The target is a cyclase from Flavobacteriaceae.

Target sequence: MTLFFNARYPYIDINSGGSINGYINAVKSGLMVVDNDTKIIPGHGNLSNKAEYLTFLNMLETVKAAVLKEIENGKTEDEVSENTSLTKTYDDLGYGDHFINSKKMRRTVYQSLKN

Starting nanobody, numbered sequentially along the chain: EVQLVESGGGLVQAGGSLGLSCSASGLTSNILNMGWYRQAPGKQREFVARIHKDGYKGYADTVKGRFTISRDNAKNTVYLQMNSLKPEDTAVYYCSSVDNAMTRYWGQGTLVTVSS

Modelled complex:
Amino acid sequence: MTLFFNARYPYIDINSGGSINGYINAVKSGLMVVDNDTKIIPGHGNLSNKAEYLTFLNMLETVKAAVLKEIENGKTEDEVSENTSLTKTYDDLGYGDHFINSKKMRRTVYQSLKN
Amino acid sequence: EVQLVESGGGLVQAGGSLGLSCSASGLTSNILNMGWYRQAPGKQREFVARIHKDGYKGYADTVKGRFTISRDNAKNTVYLQMNSLKPEDTAVYYCSSVDNAMTRYWGQGTLVTVSS
Repeated sequence: MTLFFNARYPYIDINSGGSINGYINAVKSGLMVVDNDTKIIPGHGNLSNKAEYLTFLNMLETVKAAVLKEIENGKTEDEVSENTSLTKTYDDLGYGDHFINSKKMRRTVYQSLKN
Repeated sequence: EVQLVESGGGLVQAGGSLGLSCSASGLTSNILNMGWYRQAPGKQREFVARIHKDGYKGYADTVKGRFTISRDNAKNTVYLQMNSLKPEDTAVYYCSSVDNAMTRYWGQGTLVTVSS
């Protein structure tokens, strides 16, 4: 769970059955157990932990949607991996400075959505 | 209120070196990273280097191998060592930080001029 809070692109192990959708669902499940401002509070946590979960979820869904749009427009894996605009917002926040860089993130999401 | 103050800018000949520093105050929230951007006249602001609170660093391709970012966490100060400077490195250099709410803060900038 610590990977959800690090402001970095996640490792998604496609070869072991991981997927962008599976990762999104796991983050959503974690949100069900943390404190939030809704009338239903299924778990406990501080506000910063909840905000970090939501920010991480928003990153995953934004990148997924951008790559999916490119796939629907007929773009190839190489074209998606080179298209820096698809991750620019999160690249500017430093998400690609770690083990999973921006190019690998775009490529992995493409591979996950094509398979 | 977060305030970022840059220092160390100036005039330097091509091939020379210059060190910048950025002092941060008002950092009551967790800072995720601090770093440097630059803007040359007539150009868009561009990323230079960033250091994360866990020590990971990011660099623009145009400065890799020439610039080194470092941080003194006790002083909330970030440093940019610029070596092998080129005339195209001439710009106003801005310190920037991002907090855990993903809010970005900017300094007022320090001018670096690299003469040929």

All structures here are computer models, and the effects on binding are predicted from them rather than measured.

The first trial makes the mutations p.Asn33Phe, p.Tyr56Arg and p.Lys57Gly in the starting nanobody, and is predicted to impair binding severely. Originally, binder Asn33 in CDR1 hydrogen-bonds to the backbone of target Leu93, while in CDR2 Tyr56 rests against target His98 and Lys57 grazes target Asp97. The variant cannot be placed reliably, so its contacts are unknown, but a phenylalanine side chain cannot supply asparagine's hydrogen bond. The starting design remains the running best.

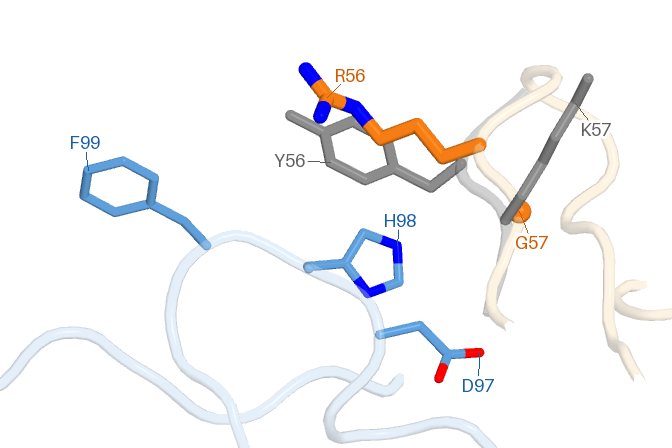
Mutations p.Tyr56Arg and p.Lys57Gly are overlaid on the starting pose near target Asp97, His98 and Phe99, with old side chains gray, new ones orange and target residues blue. These views use one predicted model apiece and draw its polar contacts as dashes; some don't hold up in repeat predictions, and the text doesn't count them.

Trial 2 combines p.Asn33Lys, p.Arg50Gln and p.Val98Ile, which are expected to reduce affinity greatly. In the running best, Arg50 forms a salt bridge with target Asp97 and hydrogen-bonds to the target backbone at Asp91 and Asp92; binder Val98 lies against target Leu93. No dependable pose emerges. Neutral glutamine cannot preserve the salt bridge, although any of the mutations could contribute.

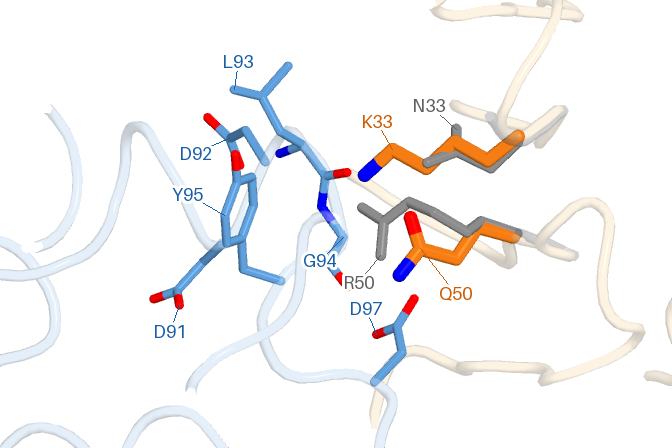
Mutations p.Arg50Gln and p.Asn33Lys are overlaid on the starting pose beside target Asp91, Leu93 and Asp97.

In trial 3, p.Asp54Gln and p.Asn100Thr are predicted to impair binding. Binder residue 54 trades a salt bridge with target Arg8 for packing against target Phe4. Residue 100 in CDR3 merely shifts its faint contact from target Ser48 and Glu52 to Asn6. The lost charge pair is a plausible cause, and neither mutation is kept.

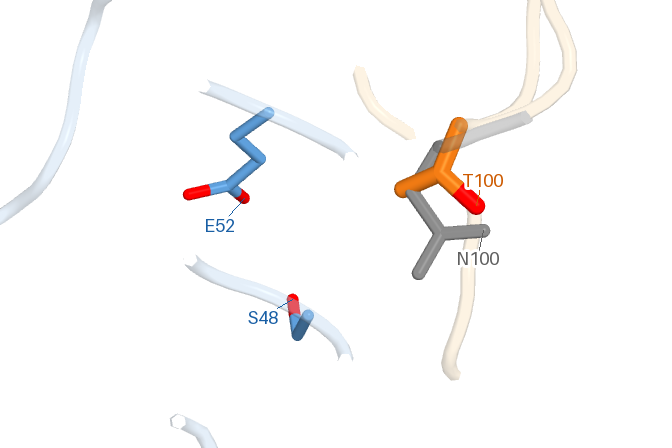
Mutation p.Asn100Thr is shown with target Ser48 and Glu52.

Trial 4 introduces p.Asn33Arg, p.Asp54Trp and p.Asn100Gly, and a large reduction in affinity is expected. Bulky side chains replace the small polar partners of target Leu93 and Arg8, while glycine may loosen CDR3. Crowding is possible, but the modelled complex is too uncertain to show it.

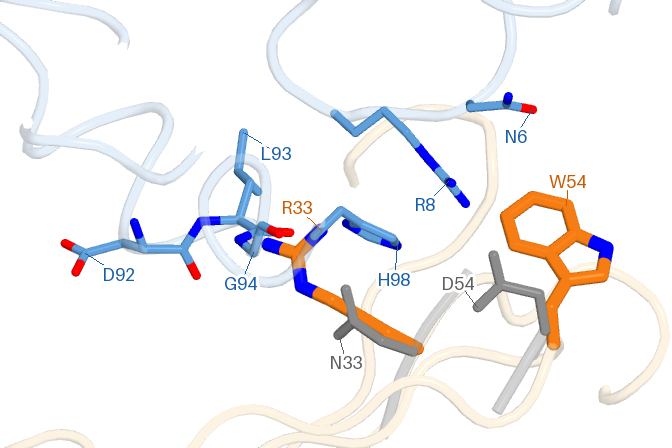
Mutations p.Asp54Trp and p.Asn33Arg appear on the starting pose near target Arg8 and Leu93.

With p.Asp54Arg, p.Val98Pro and p.Arg104Gly, trial 5 is predicted to impair binding strongly. Its placement is unresolved, but arginine at binder position 54 would face a like charge in target Arg8. Glycine also removes the side chain of Arg104, a hydrogen-bond partner of the target Asp92 backbone, and proline may distort CDR3.

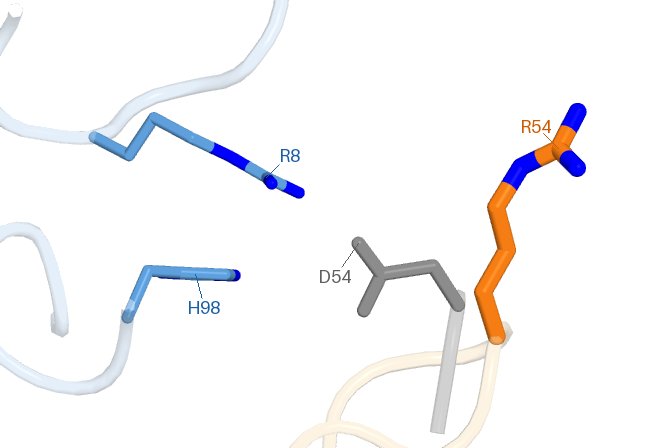
Mutation p.Asp54Arg is laid onto the starting pose beside target Arg8 and His98.

Trial 6 pairs p.His52Tyr with p.Gly58Asp and is expected to reduce affinity sharply. Binder His52 normally nestles against target Gly94, Asp97 and His98, hydrogen-bonding to Asp97, which binder Gly58 only brushes. Without a trustworthy pose, the explanation is an inference: tyrosine may be too large, and the new aspartate may repel Asp97.

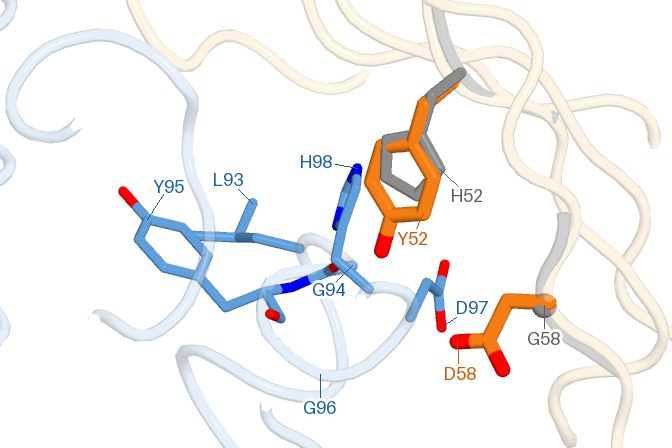
Mutations p.His52Tyr and p.Gly58Asp are superimposed on the starting pose near target Gly94, Asp97 and His98.

The mutations of trial 7, p.Arg50Tyr and p.Arg104His, are predicted to impair binding greatly. Both original arginines hydrogen-bond to the backbone of target Asp92. The new contacts cannot be assigned, but neither replacement offers arginine's combination of reach and positive charge, which seems suited to this acidic stretch.

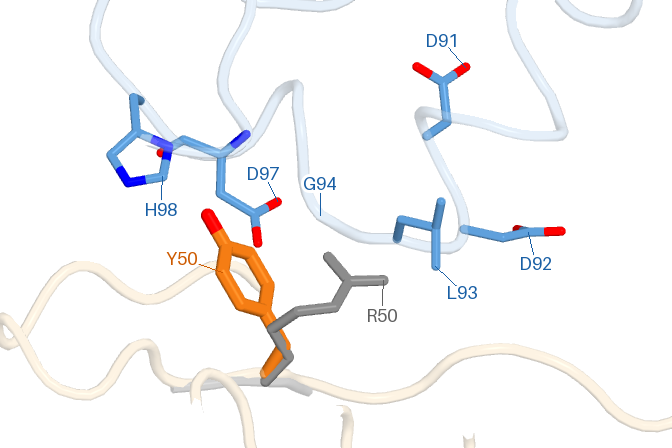
Mutation p.Arg50Tyr appears on the starting pose with target Asp91, Asp92 and Asp97.

For p.His52Phe, p.Gly58Ser and p.Met102Ala in trial 8, the expectation is much reduced affinity. Phenylalanine retains a ring but cannot hydrogen-bond to target Asp97, and alanine shortens a side chain that lay against target Thr55 and Leu93. The variant finds no convincing orientation, and the mutations' effects cannot be separated.

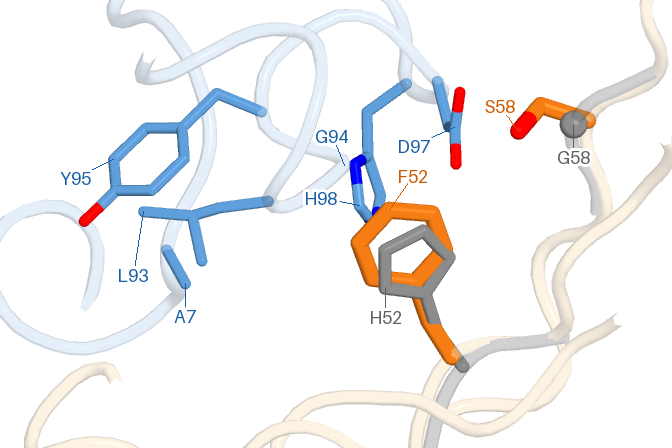
Mutations p.His52Phe and p.Gly58Ser are overlaid on the starting pose near target Gly94, Asp97 and His98.

Trial 9 tests p.Asn33Glu with p.Asp54Tyr, a pair predicted to impair binding severely. Charged glutamate cannot donate a hydrogen bond as asparagine may do to the target Leu93 backbone, and tyrosine offers target Arg8 no countercharge. These remain chemical arguments, since the variant's position is uncertain.

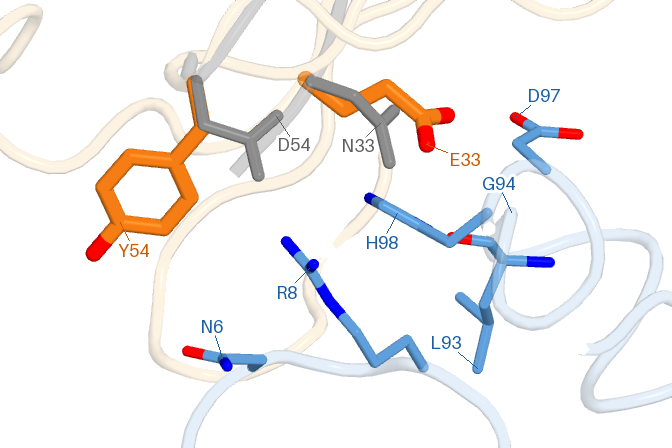
Mutations p.Asp54Tyr and p.Asn33Glu are laid onto the starting pose beside target Arg8 and Leu93.

In trial 10, p.His52Tyr and p.Met102Pro are expected to reduce affinity greatly. No reliable complex results. Tyrosine may disturb histidine's fit around target Asp97, while proline could bend CDR3 where methionine met target Thr55 and Leu93.

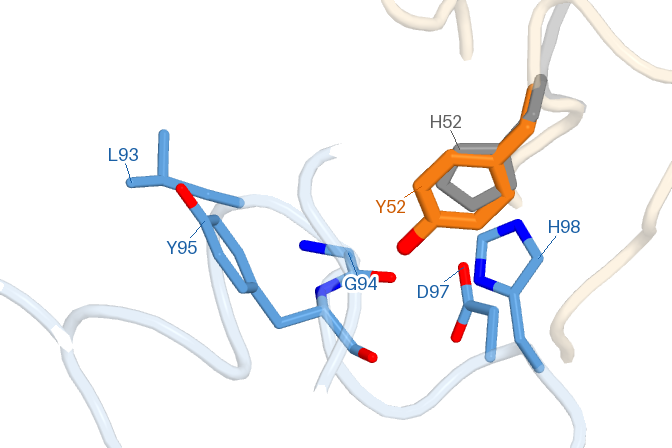
Mutation p.His52Tyr appears on the starting pose near target Gly94, Asp97 and His98.

Trial 11 brings together p.His52Arg, p.Asp54Glu and p.Asn100Leu, and predicted binding is heavily impaired. Charge alone does not explain this, because arginine could complement target Asp97 and glutamate could still pair with target Arg8. Side-chain length may matter too, although the doubtful pose and the accompanying leucine leave this open.

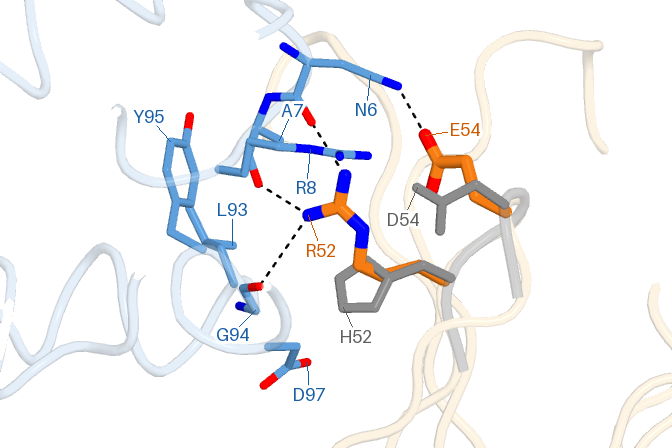
Mutations p.His52Arg and p.Asp54Glu are shown with target Arg8, Gly94 and Asp97.

Trial 12, comprising p.His52Tyr and p.Gly58Ser, is expected to reduce affinity steeply. Both positions adjoin target Asp97 in the running best, and the variant's arrangement is again uncertain. Tyrosine, phenylalanine and arginine have now all fared poorly at binder position 52, suggesting a preference for histidine's compact polar ring, though none was tested alone.

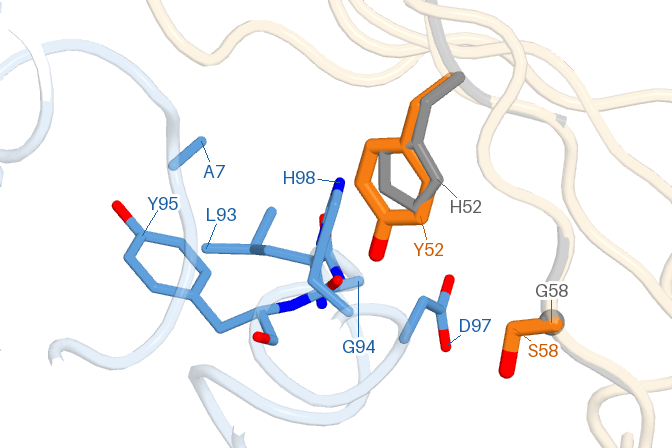
Mutations p.His52Tyr and p.Gly58Ser are superimposed on the starting pose near target Tyr95, Asp97 and His98.

Together, p.Arg50Trp, p.Asp54Gln and p.Lys57Arg in trial 13 are predicted to impair binding profoundly. The change at binder position 57 preserves charge, but the others remove the charged partners of target Asp97 and Arg8. Losing those salt bridges may explain why no credible pose is found.

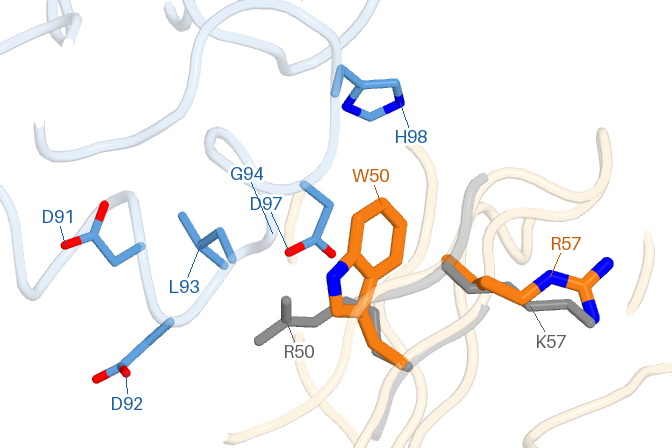
Mutations p.Arg50Trp and p.Lys57Arg appear on the starting pose beside target Asp91, Asp92 and Asp97.

Trial 14 applies p.Arg50Glu, p.Tyr56Asn and p.Lys57Leu, with a major reduction in affinity expected. The geometry is unsettled, but glutamate would put negative charge near target Asp91, Asp92 and Asp97, and asparagine lacks the ring that met target His98. The running best is still the starting design.

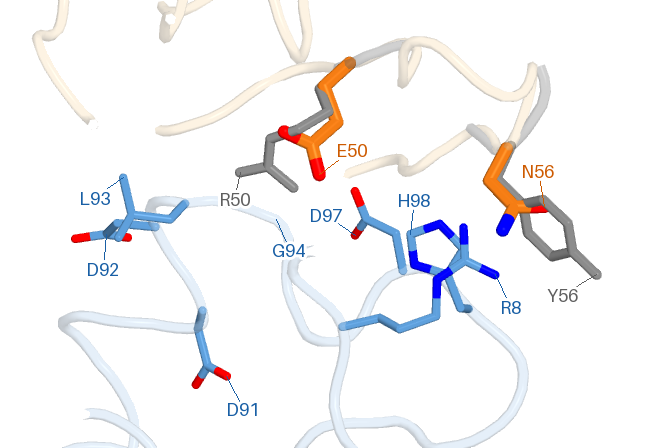
Mutations p.Arg50Glu and p.Tyr56Asn are overlaid on the starting pose near target Asp92, Asp97 and His98.

In trial 15, p.Asn100Thr, p.Ala101Val and p.Met102Ala are predicted to improve binding. Where binder Asn100 only skimmed the surface, Thr100 hydrogen-bonds to target Glu52 and packs against it. Binder Ala101 had no steady contact, whereas the larger Val101 reaches target Ala51 and Glu52. Ala102 gives up most of methionine's contact with target Thr55 and Leu93. Elsewhere, framework Tyr37 gains packing and further hydrogen bonding with target Asp92, and binder Asp54 gains a hydrogen bond to target His98.

Threonine at position 100 made no such bond to Glu52 in trial 3, so its role apparently depends on the accompanying residues. Perhaps the smaller Ala102 lets CDR3 settle against the target helix. All three mutations enter the running best.

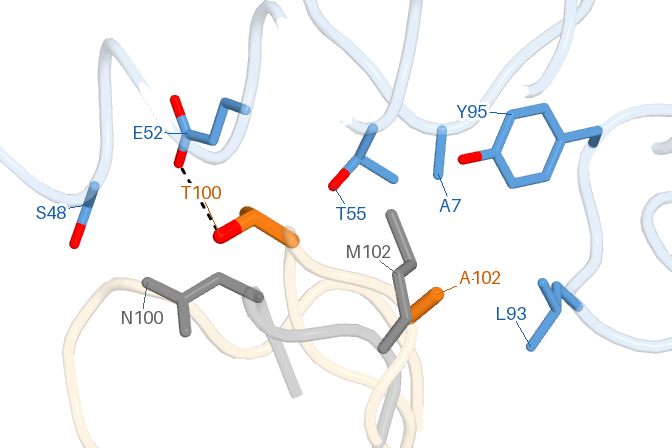
Mutations p.Met102Ala and p.Asn100Thr are shown with target Glu52, Thr55 and Leu93.

Trial 16 adds p.Lys53Ser and p.Gly58Lys to that design and is expected to enhance affinity. Binder residue 53 has no persistent target contact before or after, but Lys58 lies against target Asp97, which glycine scarcely reached. Its length and positive charge plausibly suit this acidic neighbour, although no salt bridge is seen and neither mutation is isolated.

Binder Asn30 also gains a hydrogen bond to target Glu52, Leu32 meets target Tyr95, and Tyr56 bonds to the target Asp97 backbone. In exchange, binder Tyr37 loses its recently gained contacts with target Asp92, and Arg50 loses its bond to that residue's backbone. Both mutations are kept.

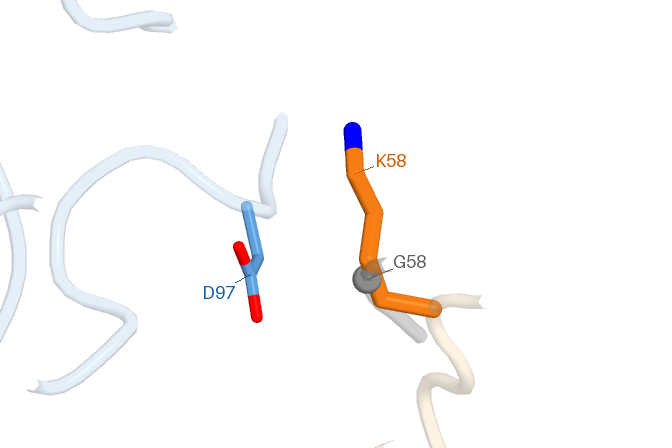
Mutation p.Gly58Lys is shown beside target Asp97.

The best design overall carries p.Lys53Ser, p.Gly58Lys, p.Asn100Thr, p.Ala101Val and p.Met102Ala. Together they are predicted to improve binding greatly over the start, with a confidently modelled interface.

Final sequence: EVQLVESGGGLVQAGGSLGLSCSASGLTSNILNMGWYRQAPGKQREFVARIHSDGYKKYADTVKGRFTISRDNAKNTVYLQMNSLKPEDTAVYYCSSVDTVATRYWGQGTLVTVSS

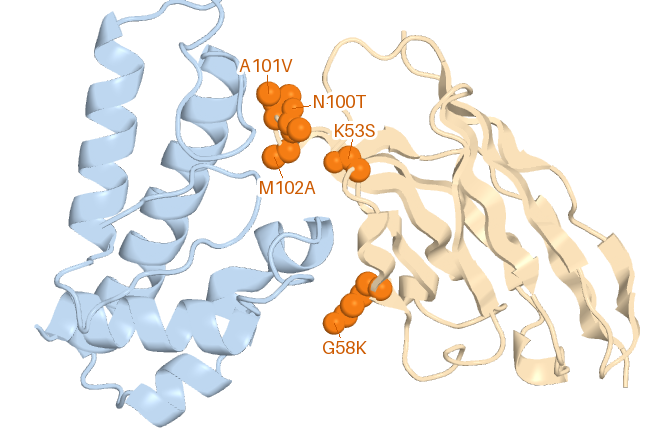
The final complex shows the target in pale blue and the binder in pale orange, with side chains that differ from the start as orange spheres.

For this target, the predictions favor a binder that holds the stretch from Asp92 to His98 through backbone hydrogen bonds and matched charges. On the binder, Asn33, Tyr37 and Arg104 supply polar groups for the target backbone, and Val98 supplies a small hydrophobic surface for target Leu93. Positive Arg50 and Lys58, compact His52 and aromatic Tyr56 surround target Asp97, while the short, acidic Asp54 pairs with target Arg8. At the target helix bearing Ala51 and Glu52, the favored CDR3 combination is hydrogen-bonding Thr100, hydrophobic Val101 and small Ala102.

The predictions disfavor removing or reversing the charges at binder positions 50 and 54, and enlarging residues 33, 52 or 54, although this evidence comes entirely from combined mutations. They favor preserving that polar core and adding contacts from positions that scarcely reach the target.